Minibinder substitutions against a multi-ubiquitin domain-containing protein

The target is a bacterial multi-ubiquitin domain-containing protein, possibly a single domain of it.

Target sequence: MNPDKKLVTIIVEATPHEWPKGEISYDEVVALEVPGHSPESQTTYSVMYERGQGNKPAGSLFPDASVKVKEGMVFHVSETGQS

Starting binder sequence: SEERRKERLERLKENIKALAESGKNPEEMEKQLKKDGPELIEKFKNATDPEEVFFYMAQFVPIPEAREKVKELVELPAEEAKKEMLKVAEKELQ

Folding the sequences together gives this model.
Amino acid sequence: MNPDKKLVTIIVEATPHEWPKGEISYDEVVALEVPGHSPESQTTYSVMYERGQGNKPAGSLFPDASVKVKEGMVFHVSETGQS
Amino acid sequence: SEERRKERLERLKENIKALAESGKNPEEMEKQLKKDGPELIEKFKNATDPEEVFFYMAQFVPIPEAREKVKELVELPAEEAKKEMLKVAEKELQ
């Protein structure tokens, strides 16, 4: 492990997680909320974030995308639903 | 489905209570929250769906008064919980 890699706390659906400073992908965020999720899963989720880094601190995180993490950054994960 | 929405909402409420008890880096999180506060308050005011209401309410937990109140607030209907937490957020974050 790179000994100088720092951890930040991110919040996924009100649950704190430690994550290495850097980026987090869509599938990684979903897997924190939905144990067993993988890129091959058929269920699609909507992922939004708040309090992120830089000029765009809030937005949607789309499949196959990543976003830089920041201490206290929050994520909302919901199913793209059907009833 | 309605059952899945209810399950997500109850899980979110339990997560919020756990967050309030954790104590992890509350000073740093409160500092960052003061910077983001006005925008978060406006989004919270516009939240109508219960899950959305509690999602935004959870972000104010780093405020000490919010931490003390949130265990009671998650047991209220979302609109009542929202009104009470807005009082705290507007006082502390302007």

All structures, gains, losses and neutral effects described here are computed estimates, not measurements.

Q: Could Ser1Arg+Leu12Val+Tyr56Arg cost the starting binder some of its grip on the target?

A: Yes, the predicted grip loosens, so the starting design remains the parent, the best design so far. Its Tyr56, on helix 3, lies against target Glu50 and hydrogen-bonds to it, while its Ser1 and Leu12 only graze the target. The variant cannot be placed reliably. Losing the tyrosine is a plausible cause, but the substitutions are not separated.

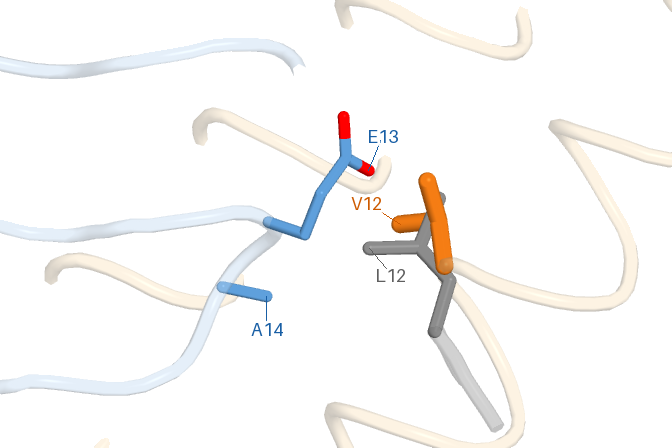
Leu12Val is shown with the old side chain gray, the new one orange, and target Glu13 and Ala14 blue. Each close-up shows one of several predicted models, with close polar atoms joined by dashes; the text counts only contacts that most of the models share.

Q: Quick question: does Met29Trp+Ile63Pro+Glu84Ala make the binder bind better?

A: No, it is predicted to bind worse, with no dependable pose. Binder Met29, on helix 2, rests against target Thr9, whereas the other two positions make no lasting contact. Tryptophan may be too bulky there, or proline may strain the binder's loop.

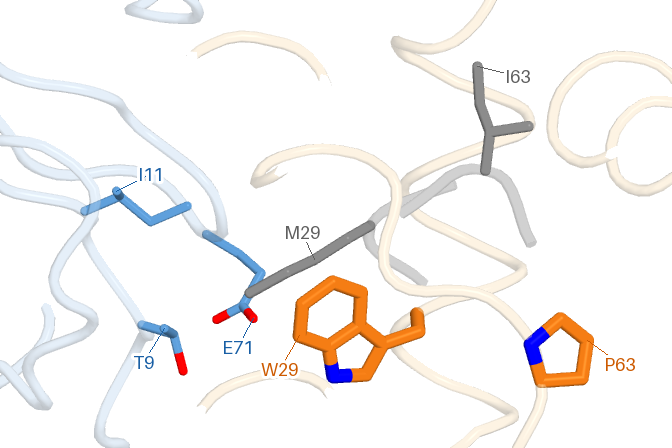
Met29Trp+Ile63Pro is shown with target Thr9, Ile11 and Glu71.

Q: Is Asn25Arg an upgrade?

A: No, a predicted downgrade. Asn25 sits in a binder loop and just brushes target Thr9 and Glu71. Arginine might seem a good partner for that glutamate, yet no convincing complex emerges. These faint contacts do not explain the loss.

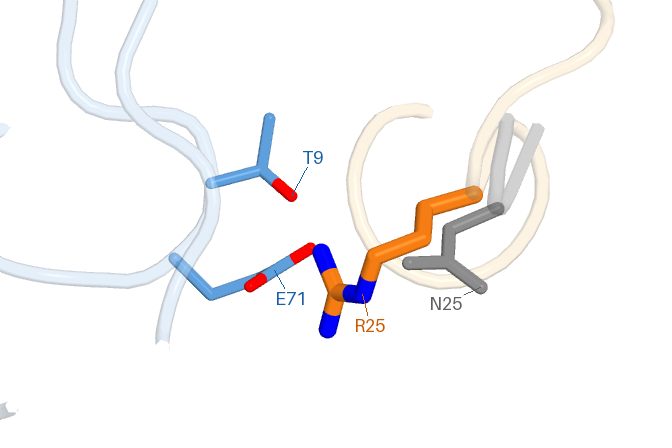
Asn25Arg is overlaid on the parent's pose beside target Thr9 and Glu71.

Q: Which label fits Tyr56Asn: beneficial, detrimental or neutral?

A: Detrimental to predicted binding, and the pose becomes uncertain. Asparagine can form hydrogen bonds, but it probably lacks the reach and broad ring surface that tyrosine offers target Glu50. Made alone, this substitution indicates that the parent depends on its Tyr56.

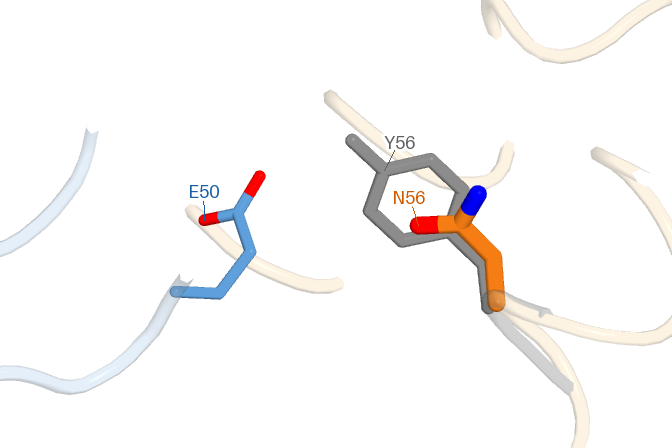
Tyr56Asn is overlaid on the parent's pose beside target Glu50.

Q: What happens to affinity when Glu28Arg+Asp36Asn+Tyr56Arg is introduced?

A: Predicted affinity falls, and the binder has no clear placement. In the parent, Asp36 on helix 2 forms a salt bridge with target Arg51, and Glu28 skims target Glu71. The variant removes the charge behind that bridge and again gives up the tyrosine. Either could hurt, as could the charge reversal at position 28.

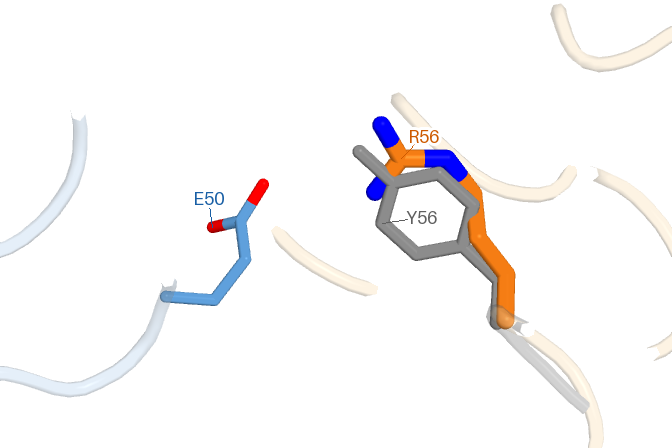
Tyr56Arg is superimposed on the parent's pose near target Glu50.

Q: Compared with the parent, could you tell me whether Asn15Leu has improved binding?

A: No, computed binding has declined. Binder Asn15, on helix 1, hydrogen-bonds to the target's Glu13 backbone and Thr15 while nestling against its Ala14. Leucine is similar in size, but its side chain can make neither bond, which may be why no reliable pose results.

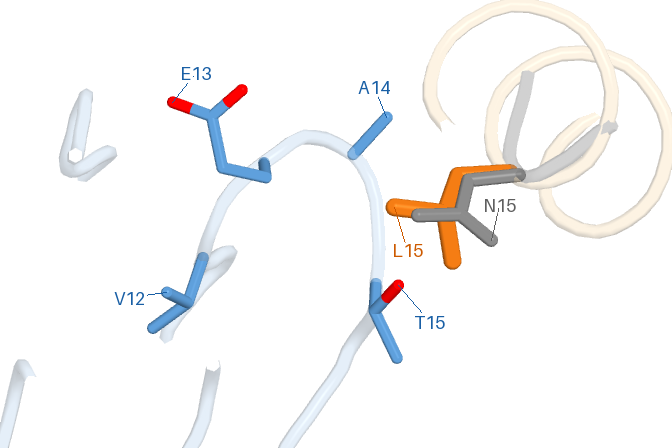
Asn15Leu is overlaid on the parent's pose with target Val12, Glu13, Ala14 and Thr15.

Q: Could Arg11Phe cost the binder some of its grip?

A: Yes, the modelled grip loosens. Arg11, on the binder's first helix, forms a salt bridge with target Glu33. The variant's placement is uncertain, but an uncharged ring presumably makes a poor partner for that carboxylate.

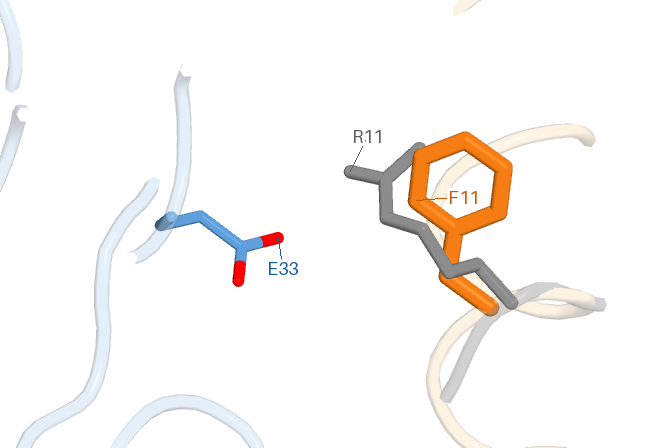
Arg11Phe is superimposed on the parent's pose near target Glu33.

Q: Quick question: does Gln32Glu make the binder bind better?

A: No, predicted binding stays about the same, and the substitution is not kept. Both side chains, on helix 2, only graze target Arg51 and Lys70. The added negative charge forms no salt bridge with either, suggesting that proximity to opposite charges is not enough.

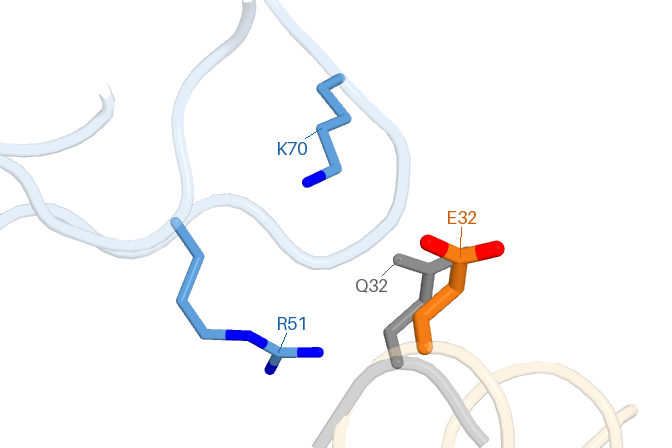
Gln32Glu is shown with target Arg51 and Lys70.

Q: Is Arg11Lys+Asn15Tyr+Tyr56Asn an upgrade?

A: No, a computed downgrade, without a trustworthy pose. Lysine keeps the charge facing target Glu33 but has less reach, and tyrosine adds a rigid ring where asparagine bonds to target Glu13 and Thr15. Tyr56Asn is already unfavorable alone, so the other two cannot be judged.

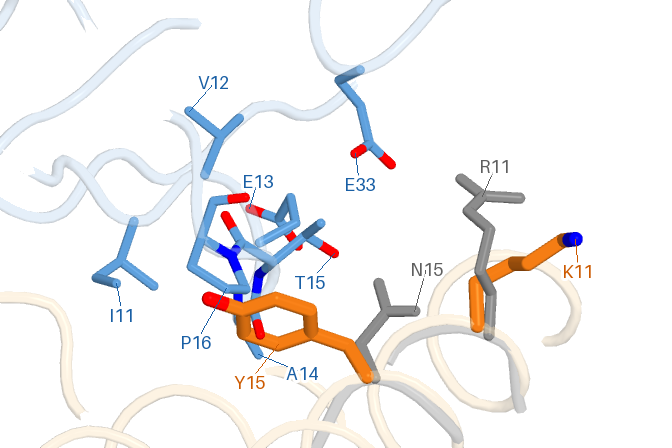
Arg11Lys+Asn15Tyr is overlaid on the parent's pose with target Ile11 through Pro16 and Glu33.

Q: Which label fits Asn15Arg+Lys24Glu+Glu92Tyr: beneficial, detrimental or neutral?

A: Detrimental, by prediction, leaving the starting design as parent. Its loop residue Lys24 forms a salt bridge with target Glu18, so glutamate there could bring repulsion. The variant also replaces the hydrogen-bonding Asn15, along with Glu92, which has no regular target contact. Without a reliable pose or separate tests, the cause stays open.

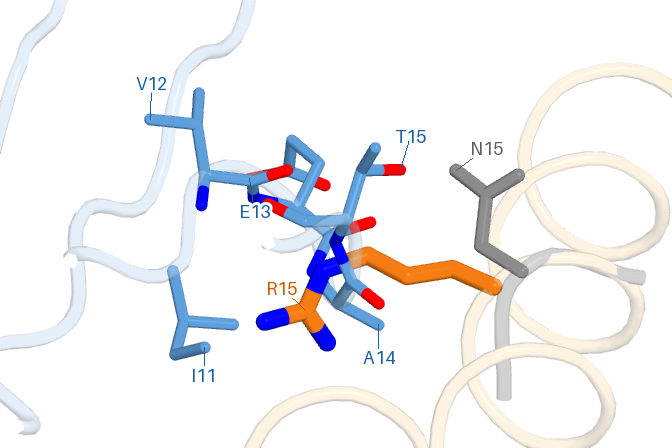
Asn15Arg is superimposed on the parent's pose with target Ile11 through Thr15.

Q: What happens to affinity when Lys24Val is introduced?

A: Predicted affinity rises, and this variant becomes the parent. The binder's loop gives up its salt bridge with target Glu18, and valine instead settles against target Pro16. Exposed salt bridges often contribute little because water competes for both charges, so nonpolar contact with the proline ring may be worth more.

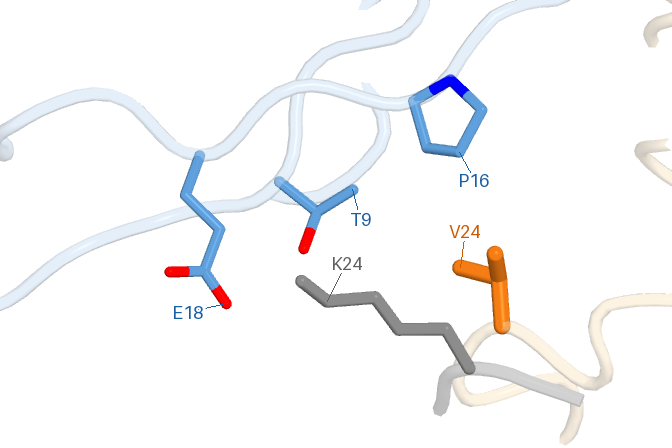
Lys24Val is shown with target Thr9, Pro16 and Glu18.

Q: Compared with this parent, could you tell me whether Gln32Ala+Glu51Asp+Ala58Glu has improved binding?

A: No, predicted binding has declined sharply, and no dependable pose remains. All three binder residues make only glancing contacts in the parent: Gln32 with target Arg51 and Lys70, Glu51 with target His76, and Ala58 with target Ala14. A larger, charged residue at position 58 might crowd the interface, but this round does not isolate it.

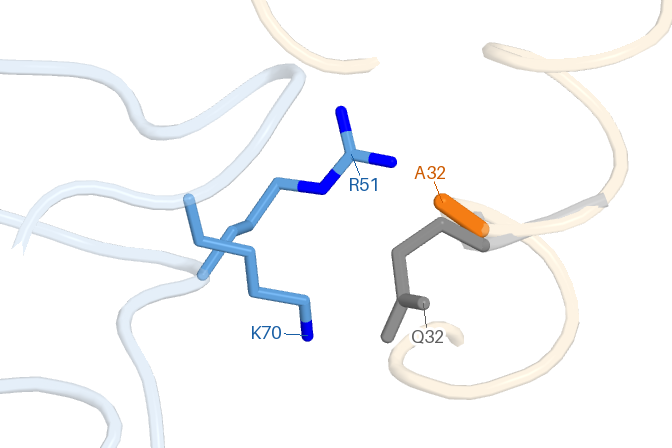
Gln32Ala is overlaid on the parent's pose beside target Arg51 and Lys70.

Q: Could Gln32Asp cost the binder some of its grip?

A: No, the predicted grip stays about as before, and the parent is retained. Aspartate only brushes target Arg51, while elsewhere binder Arg5 picks up contact with target Ser83. As with glutamate, an acid at position 32 finds no salt bridge.

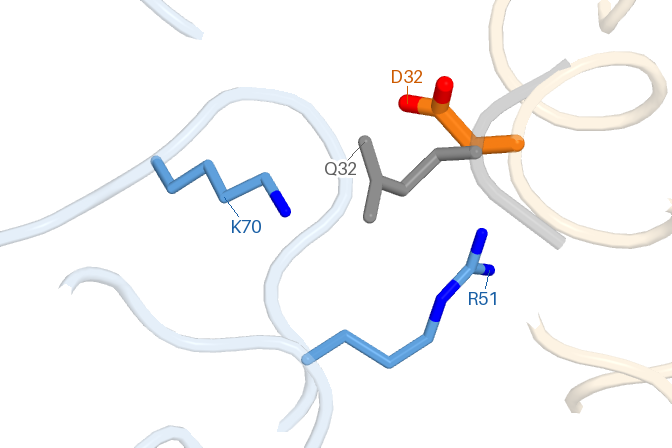
Gln32Asp is shown with target Arg51 and Lys70.

Q: Quick question: does Leu12Ile make the binder bind better?

A: No, it is predicted to bind far worse and cannot be placed reliably. In this parent, Leu12 on helix 1 presses against target Glu13. Isoleucine has the same atoms but branches closer to the backbone, which may spoil the fit or unsettle the helix. Valine, part of the unfavorable first round, shares that branching.

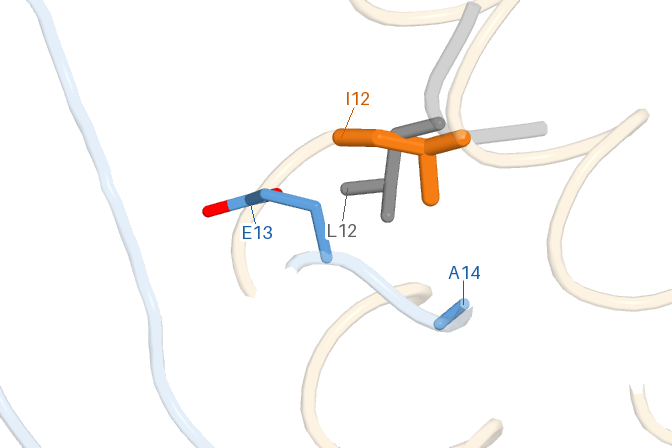
Leu12Ile is shown with target Glu13 and Ala14.

Q: Is Asn15Arg+Glu52Lys+Phe55His an upgrade?

A: Yes, a large predicted upgrade, and all three substitutions join Val24 in the new parent. Binder Arg15 keeps the hydrogen bond to the target's Glu13 backbone, lies along that residue and adds a salt bridge to target Glu33. On helix 3, Phe55 covers target Glu50, Val74, Phe75 and His76, whereas its histidine replacement meets target Glu13 and His76. Position 52 makes no lasting contact in either form.

The wider interface shifts too. Binder Glu28 and Gln32 now meet target Glu71, and binder Gln59 hydrogen-bonds to target Arg51. Binder Arg4 and Arg11 lose their bridges to target Glu79 and Glu33, respectively, and binder Leu12 loses its packing against target Glu13. Arginine's reach plausibly helps, but Asn15Arg also appears in an unfavorable combination earlier, and no single substitution can take the credit.

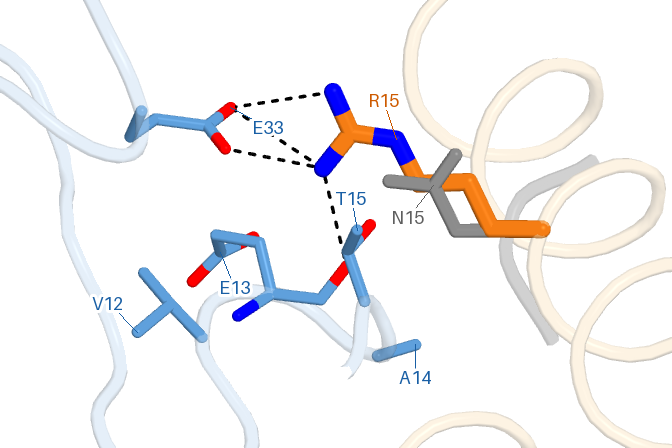
Asn15Arg is shown with target Val12 through Thr15 and Glu33.

Q: Which label fits Val24Ile+Val61Leu+Glu79Asp: beneficial, detrimental or neutral?

A: Neutral in the prediction, so none is carried forward. The parent's Val24 now rests on target Thr9, and isoleucine reaches target Pro16 as well. Binder positions 61 and 79 have no steady target partner. The extra packing may be offset by binder Gln32 and Gln59 losing their contacts with target Glu71 and Arg51.

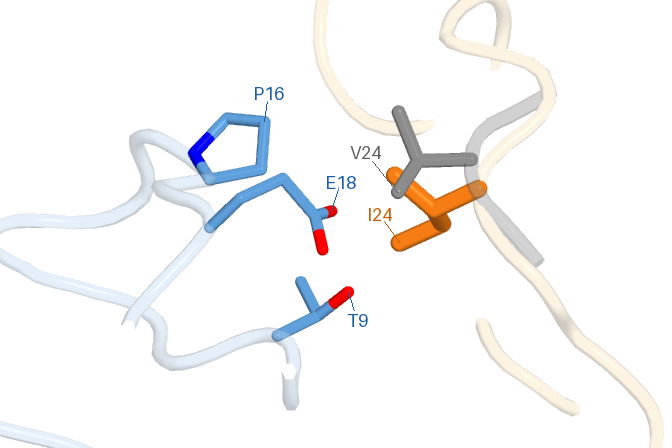
Val24Ile is shown with target Thr9, Pro16 and Glu18.

Q: What happens to affinity when Pro26Phe is introduced?

A: Predicted affinity rises, and the substitution is kept. Neither residue, at the start of helix 2, consistently touches the target, so the effect is probably indirect, perhaps through how that helix sits. Binder Met29, Gln32 and Leu33 gain packing against target Gly72, Lys70 and Arg51, respectively. Meanwhile, binder Gln32 leaves target Glu71, and binder Gln59 loses its hydrogen bond to target Arg51.

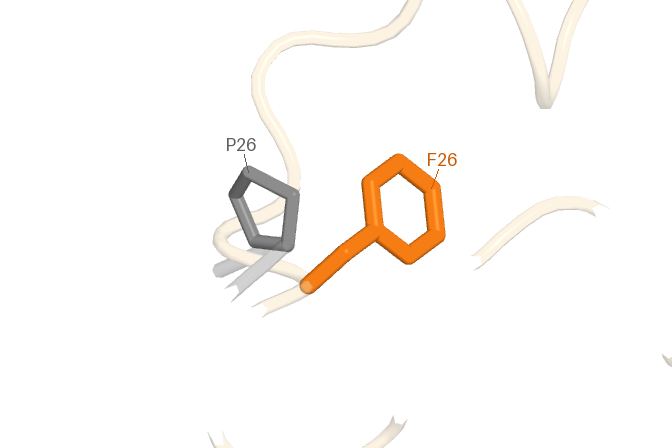
Pro26Phe is shown with no target residue near enough to draw.

The best design overall carries Asn15Arg+Lys24Val+Pro26Phe+Glu52Lys+Phe55His. It is predicted to bind far better than the start, with a confidently modelled interface.

Final binder sequence: SEERRKERLERLKERIKALAESGVNFEEMEKQLKKDGPELIEKFKNATDPEKVFHYMAQFVPIPEAREKVKELVELPAEEAKKEMLKVAEKELQ

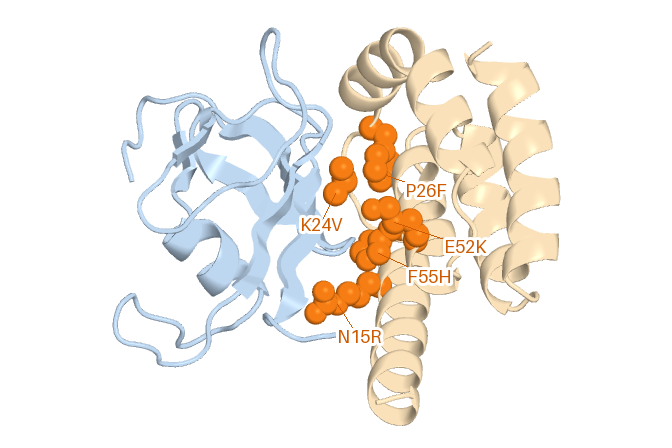
The whole final complex shows the target in pale blue, the binder in pale orange, and side chains differing from the start as orange spheres.

For this target, the predictions favor well-placed charges alongside compact nonpolar contacts. In the best design, binder Arg15 engages both target Glu33 and the Glu13 backbone, binder Asp36 pairs with target Arg51, and binder Lys43 pairs with target Glu50. On helix 3, the polar His55 and Gln59 hydrogen-bond to target His76 and Glu50. The binder's nonpolar Leu19 and Val24 cover target Pro16, its Met29 spans target Thr9, Glu71 and Gly72, and its Leu33 rests against target Arg51. Several of these roles are inferred from the modelled structure alone, while single substitutions support valine over lysine at binder position 24 and phenylalanine over proline at 26.

The predictions also favor keeping binder Leu12, Arg11 and Tyr56. Replacing each alone hurts an earlier parent, although none is a main contact in the final model. They argue against branching near the backbone at position 12, nonpolar replacements at 11 or 15, and arginine at 25, and they show no benefit from an acid at 32.